The starting design is an 85-residue minibinder that lays two helices against a helix-turn-helix transcriptional regulator from Acetobacteraceae.

The target sequence is MSPVSLLSIREVASRVGLSSGYLRKLVIAQKFPAPSHRFGPRAVRWLDSDLEAWLKKNASKRGGPKDDERNKE

The binder starts as MAAAAEGGEEGETRREWRYFLRFEDRVDRAARRSGSPRMAMRLFDEMNDLTEIMPARDAARRLLRKYRRRLSPEIRRALRRLIAQ

Backbone model:
């Protein structure tokens, strides 16, 4: 039973520092979590906990912009 | 979740988002041409809100009517082209 905190695309975009348009592109490309809830085809939401989990998982990949993935070449 | 078929709600969401992306691209280009980037950002914010409760084409139509003469001719043309197709 997780606390229900549903985020709109604007709220998600603000949290990750991206534009809503770019976020839409990432979701379409399956490079960002899909919305967890739909109140209609245009009214979609993300669980706050799902976003936080995704950010933690990807923070270790991007946590140190100078450490990992600097220049794999 | 990617549960719904393409004709379902997820498919409609993708089609609406693709329309929205065209809206952003055309309005951004028109705003750069007319030196009105703040109006474009306002339109993007309001599109996000309106598309929660109406199709993107209807939202664009409403914004064209609401701002009308406050929009540069370039932005008005971009909106009309998007709405007409």
């Amino acid at each position: 039973m997780s606390p229900v905190s549903l985020l709109s695309i604007r709220e998600v975009a603000s949290r990750v520092g991206l534009s809503s348009g770019y976020l839409r592109k990432l979701v379409i490309a399956q490079k960002f979590p899909a919305p967890s809830h739909r109140f209609g085809p245009r009214a979609v939401r993300w669980l706050d906990s799902d976003l936080e989990a995704w950010l933690k998982k990807n923070a270790s990949k991007r946590g140190g912009p100078k450490d990992d993935e600097r220049n794999k070449e | 979740m990617a549960a719904a078929a393409e004709g379902g709600e997820e498919g409609e969401t993708r089609r609406e988002w693709r329309y929205f992306l065209r809206f952003e691209d055309r309005v951004d280009r028109a705003a750069r041409r007319s030196g009105s980037p703040r109006m474009a950002m306002r339109l993007f914010d309001e599109m996000n809100d309106l598309t929660e409760i109406m199709p993107a084409r209807d939202a664009a139509r409403r914004l064209l009517r609401k701002y009308r003469r406050r929009l540069s001719p370039e932005i008005r043309r971009a909106l009309r082209r998007l709405i007409a197709q």

Binder helix 1 runs from the target's R38–R42 loop to a patch around R24, V27, I28 and W46. Helix 2 faces the target's R10, S20, R24 and R45. All structures and binding outcomes here come from computation, not measurement.

## Positions 17 and 48

Binder W17 rests on target R24, V27, I28 and W46, while N48 touches R10 and hydrogen-bonds to S20 and R24. The W17→F, N48→D variant should bind better than the start: agree or disagree?

Disagree; it is predicted to be about equal, so the start stays. F17 trades target W46 for I9, and D48 forms salt bridges with R10 and R24 but loses S20. Gains and losses may cancel.

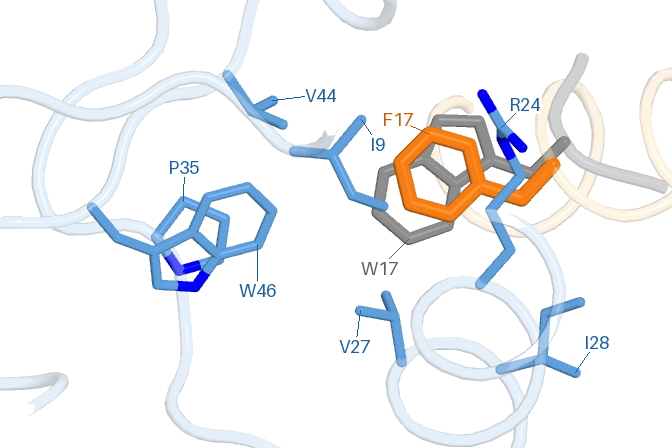
W17→F beside target R24, V27, I28 and W46, with the old side chain gray, the new one orange and target residues blue. Here and below, any dashes link polar atoms that lie close in one sampled model; a bond that most other predictions lack is treated as absent in the text.

## Positions 10 and 17

Binder E10 lies against target R38, and W17 covers the patch around V27. Does E10→W with W17→D favour binding or disfavour it?

It strongly disfavours predicted binding, and no reliable placement emerges. A small, charged aspartate probably suits that greasy patch poorly, though losing the acid beside R38 may also matter.

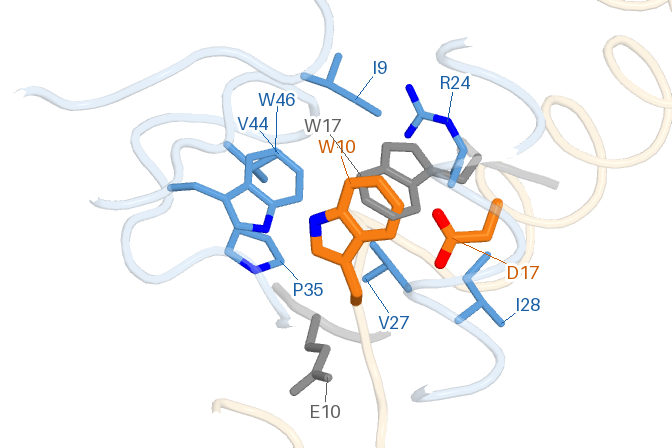
E10→W and W17→D, with target V27, I28 and W46.

## Positions 21 and 52

Binder L21 sits on target G21 and K25, and E52 pairs with R45. Would L21→F with E52→R be an improvement?

No, a large step backward is predicted, with the binder's position uncertain. Arginine may repel target R45, and phenylalanine may crowd the target helix.

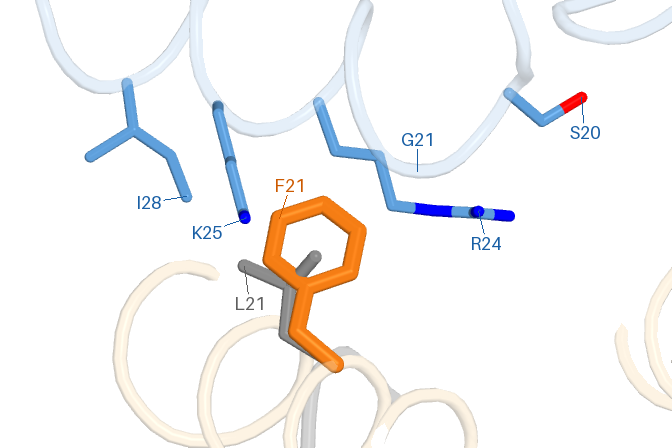
L21→F overlaid on the earlier pose, near target G21 and K25.

## Positions 48 and 49

Binder N48 hydrogen-bonds to target S20 and R24, and D49 forms a salt bridge with R10. N48→Q with D49→Q makes a better binder: true or false?

False; it is predicted to bind worse. Q48 only grazes target I9 and R24, and Q49 has no lasting partner. Binder R14 gains a hydrogen bond to the I28 backbone, apparently too little to replace the short side chains' bonds.

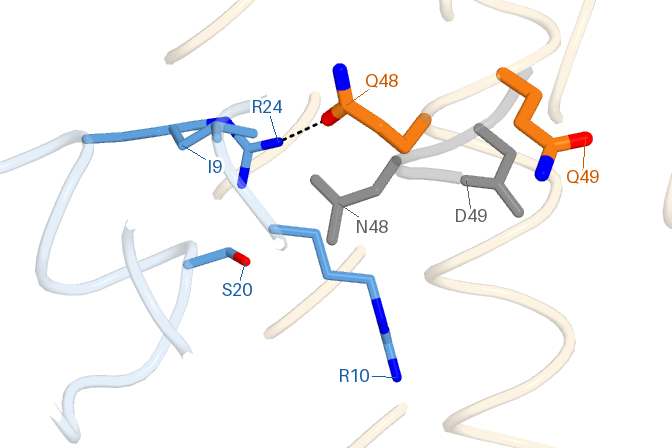
N48→Q and D49→Q near target R10, S20 and R24.

## Positions 9 and 20

Binder E9 leans on target R38 and P41, and F20 on R24. Does E9→I with F20→Y help or hurt?

It hurts badly in the prediction, which finds no dependable pose. Isoleucine cannot complement R38's charge, and tyrosine's hydroxyl may fit poorly, but neither is tested alone.

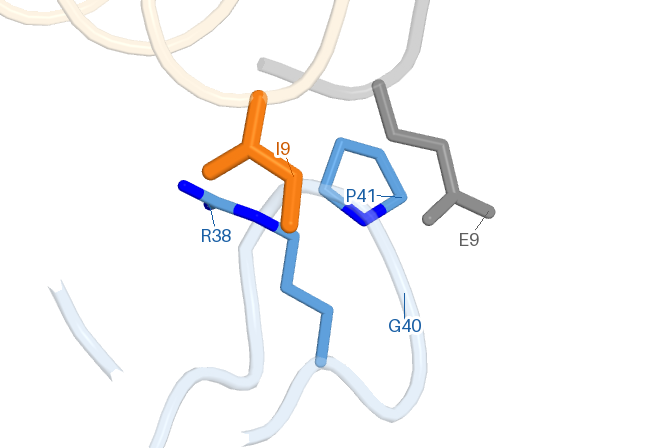
E9→I superimposed on the earlier pose, by target R38, G40 and P41.

## Positions 9 and 49

Binder E9 neighbours target R38, and D49 pairs with R10. Is E9→I with D49→T an advance?

No, it is predicted to be far worse, again without a trustworthy pose. Each change strips an acid from beside a target arginine, plausibly weakening both helices' hold.

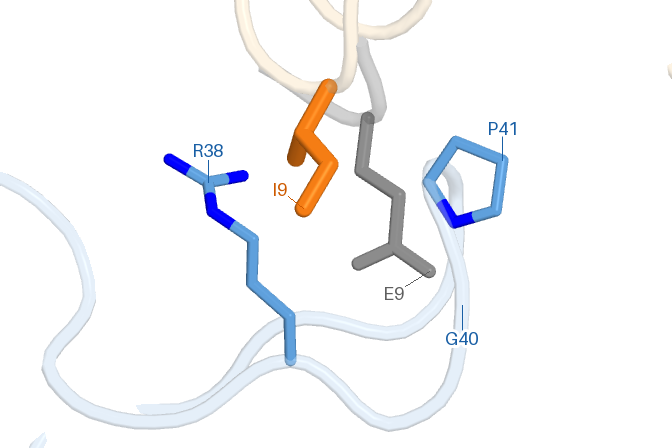
E9→I laid over the earlier pose, with target R38, G40 and P41.

## Positions 12 and 49

Binder E12 touches target P41 and forms a salt bridge with R42, as D49 does with R10. E12→V with D49→E should bind better: agree or disagree?

Disagree; predicted binding is worse and the placement uncertain. Valine cannot pair with R42, and glutamate, though still acidic, may be too long for position 49.

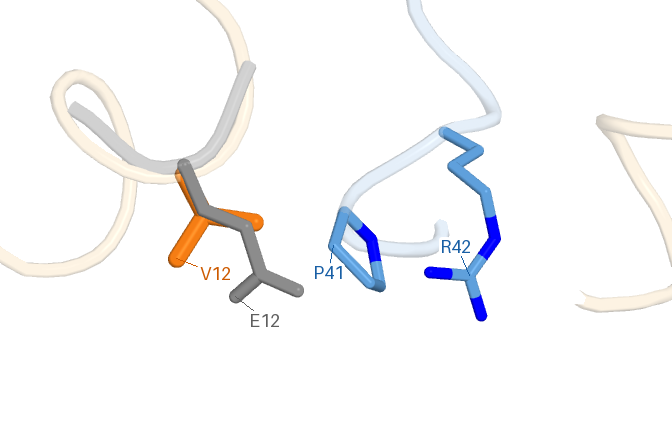
E12→V beside target P41 and R42.

## Positions 45 and 51

Binder D45 only brushes target R10, and T51 only brushes R42. Does D45→Y with T51→M favour binding or disfavour it?

It favours predicted binding, and both changes carry forward. Y45 lies against target R10 and hydrogen-bonds to it, while M51 makes a backbone hydrogen bond with R42. Binder E16 gains a salt bridge with R42 and F20 reaches G21, though E24 loses its bridge to R24. An aromatic ring offers arginine a broad surface, which may contribute.

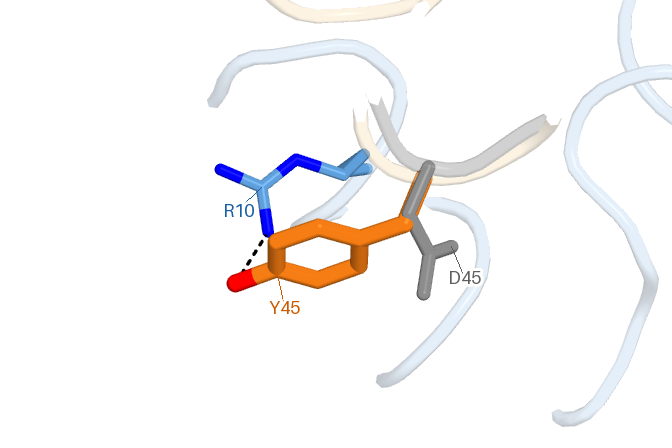
D45→Y next to target R10.

## Positions 12 and 24

Binder E12 pairs with target R42, while E24 now just skims S19 and G21. Would E12→D with E24→D improve on the best design so far?

No, the predicted setback is large. D12 keeps target P41 but loses the bridge to R42, and D24 falls out of contact. Binder E16's salt bridge and Y45's hydrogen bond also disappear. Shorter reach, or aspartate's weaker preference for helices, may be responsible.

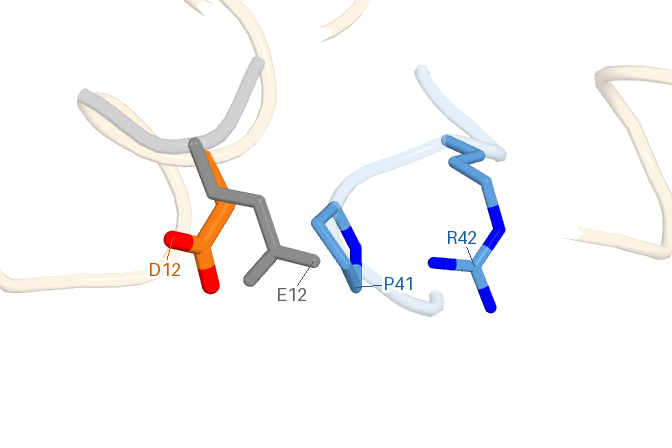
E12→D near target P41 and R42.

## Positions 45 and 48

Binder Y45 and N48 both touch target R10, and N48 also bonds to S20 and R24. Y45→D with N48→D beats the best design so far: true or false?

False; it is predicted to bind worse. D48 keeps target S20 and forms a salt bridge with R24, but D45 touches R10 without the hydrogen bond, and binder E12 and E16 lose contacts with R42. Since N48→D appeared earlier in a roughly neutral variant, losing tyrosine is the likelier cause.

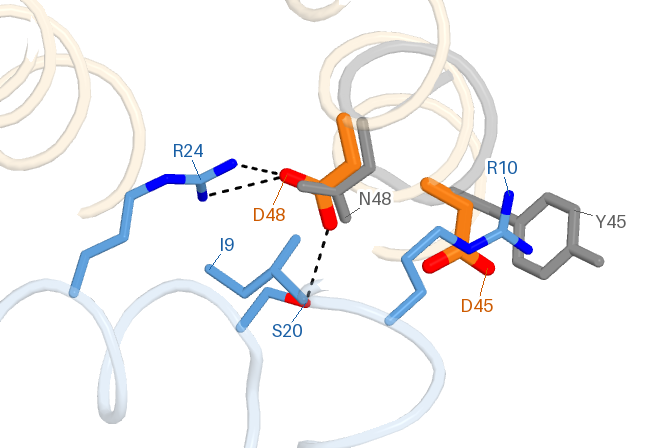
Y45→D and N48→D among target R10, S20 and R24.

## Positions 24 and 51

Binder E24 skims target S19 and G21, and M51 has a backbone hydrogen bond with R42. Does E24→D with M51→K help or hurt?

It hurts greatly in the prediction, leaving the pose unresolved. Lysine brings positive charge near target R42, but E24→D also featured in an earlier steep decline, so either could be responsible.

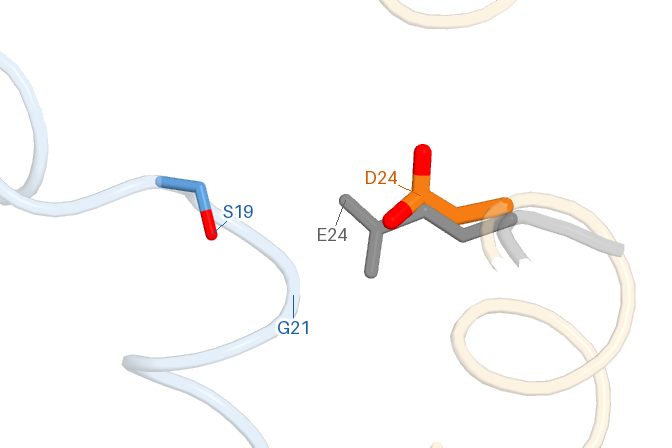
E24→D overlaid on the earlier pose, near target S19 and G21.

## Positions 16 and 26

Binder E16 forms a salt bridge with target R42, while R26 has no regular partner on the target. Is E16→Q with R26→Y an improvement?

Yes, a predicted improvement, and both changes are kept. Neither new residue holds onto the target, and binder E12, M51 and M54 lose their bonds to R42. The contacts do not explain this gain.

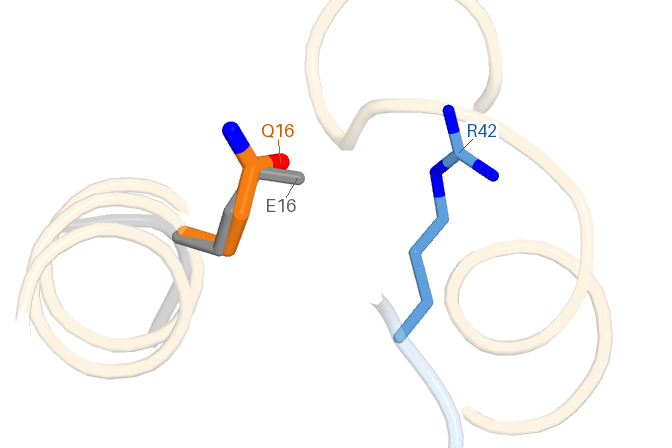
E16→Q beside target R42.

## Positions 10 and 28

Binder E10 now only grazes target R38, and D28 makes no lasting target contact. E10→A with D28→N should bind better: agree or disagree?

Disagree; predicted binding is far worse, with no reliable placement. Such faint contacts explain little, though losing two negative charges may weaken attraction to this arginine-rich surface.

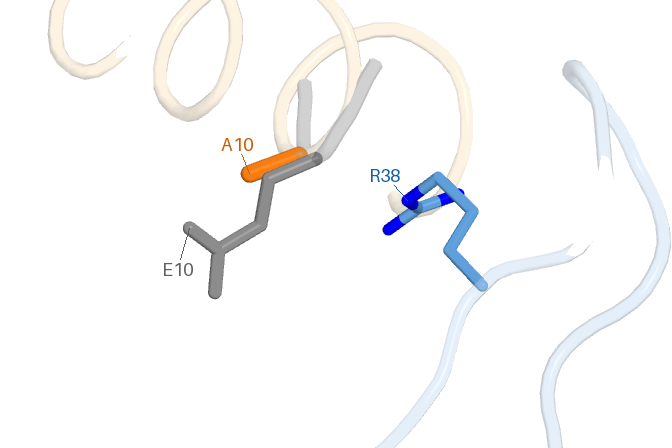
E10→A superimposed on the earlier pose, by target R38.

## Positions 41 and 48

Binder M41 does not engage the target, while N48 touches target R10 and bonds to S20 and R24. Does M41→R with N48→D favour binding or disfavour it?

It favours predicted binding, and both changes carry forward. Binder R41 stays uninvolved, D48 keeps S20 and forms a salt bridge with R24, and Y45 gains a backbone hydrogen bond with R10. The charge pair may help, but earlier variants with N48→D were level or worse, so any benefit seems to depend on context.

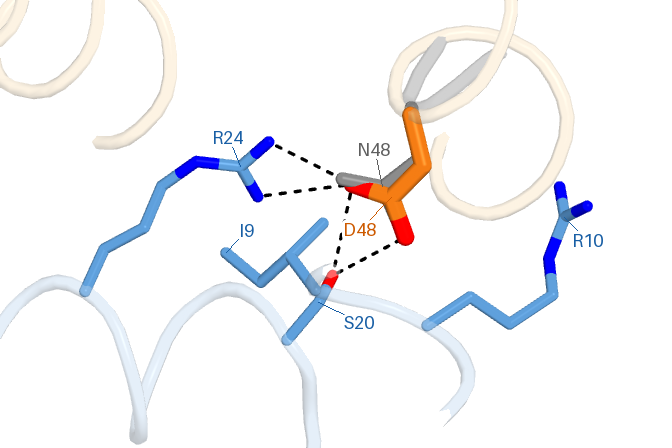
N48→D with target R10, S20 and R24.

## Positions 20 and 49

Binder F20 rests on target G21 and R24, and D49 pairs with R10. Would F20→Q with D49→W be a step forward?

No, a large step back is predicted. Q20 hydrogen-bonds to target R24 but leaves G21, and W49 scarcely reaches R10. Binder D48 takes up a salt bridge with R10 but loses S20, and Y45 loses its backbone bond. New contacts apparently cannot make up for the original ring and acid.

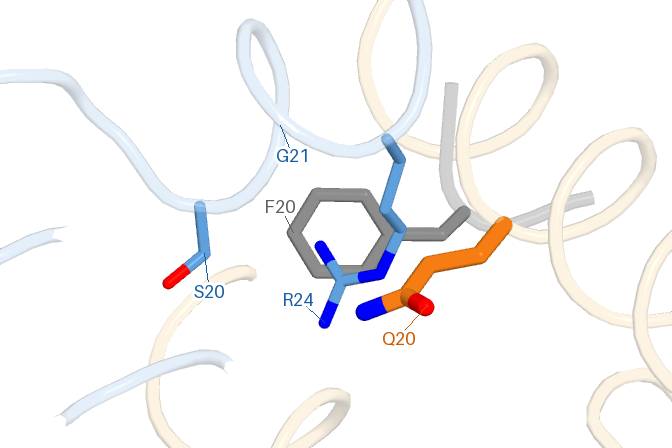
F20→Q near target S20, G21 and R24.

## Positions 1 and 24

Binder M1, at the chain's tip, has no stable target contact, and E24 skims target S19 and G21. M1→Y with E24→T makes a better binder: true or false?

False; it is predicted to be far worse. Neither new residue engages the target, so contacts offer little explanation. Every variant replacing E24 fares much worse, hinting that its charge and length both matter.

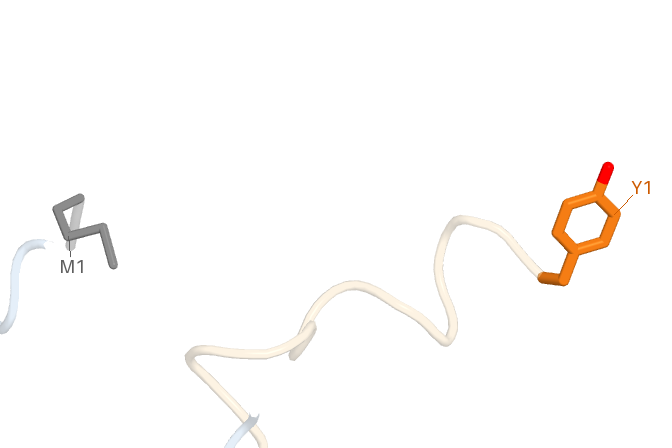
M1→Y, with the old binder laid onto the new pose and no target residue close enough to draw.

## What does this target want from a binder?

The best design overall carries E16→Q, R26→Y, M41→R, D45→Y, N48→D and T51→M. It is predicted to bind far better than the start, with a confidently modelled interface.

Its sequence is MAAAAEGGEEGETRRQWRYFLRFEDYVDRAARRSGSPRMARRLFYEMDDLMEIMPARDAARRLLRKYRRRLSPEIRRALRRLIAQ

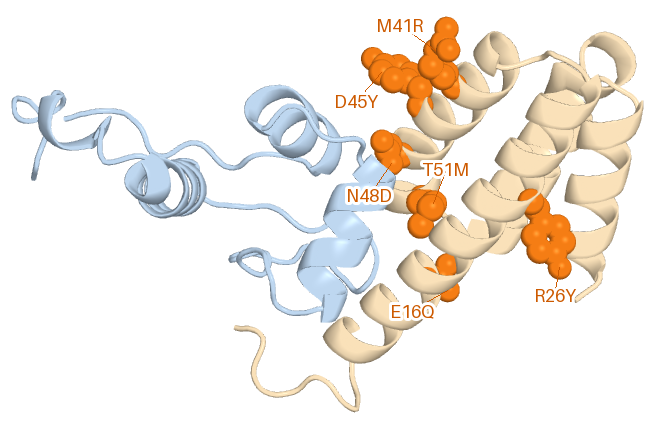
The final complex, with the target pale blue, the binder pale orange and changed side chains as orange spheres.

The predictions favour a hydrophobic centre bordered by acids. On binder helix 1, position 17 suits a large aromatic over target R24, V27, I28, P35 and W46, supported by F20 and L21 against the helix bearing G21. Binder E9 and T13 hold target R38.

On binder helix 2, the favoured arrangement is tyrosine at 45 against target R10, aspartate at 48 for S20 and R24, aspartate at 49 for R10, and glutamate at 52 for R45. Bonds to target R42 appear more dispensable.

Changes come in pairs, so individual preferences remain inferences. Still, the predictions argue against putting charge at binder position 17, placing positive residues at 51 or 52, or replacing D49, even with glutamate. They also favour keeping binder E9, E10, E12 and E24, although some of these hardly meet the target.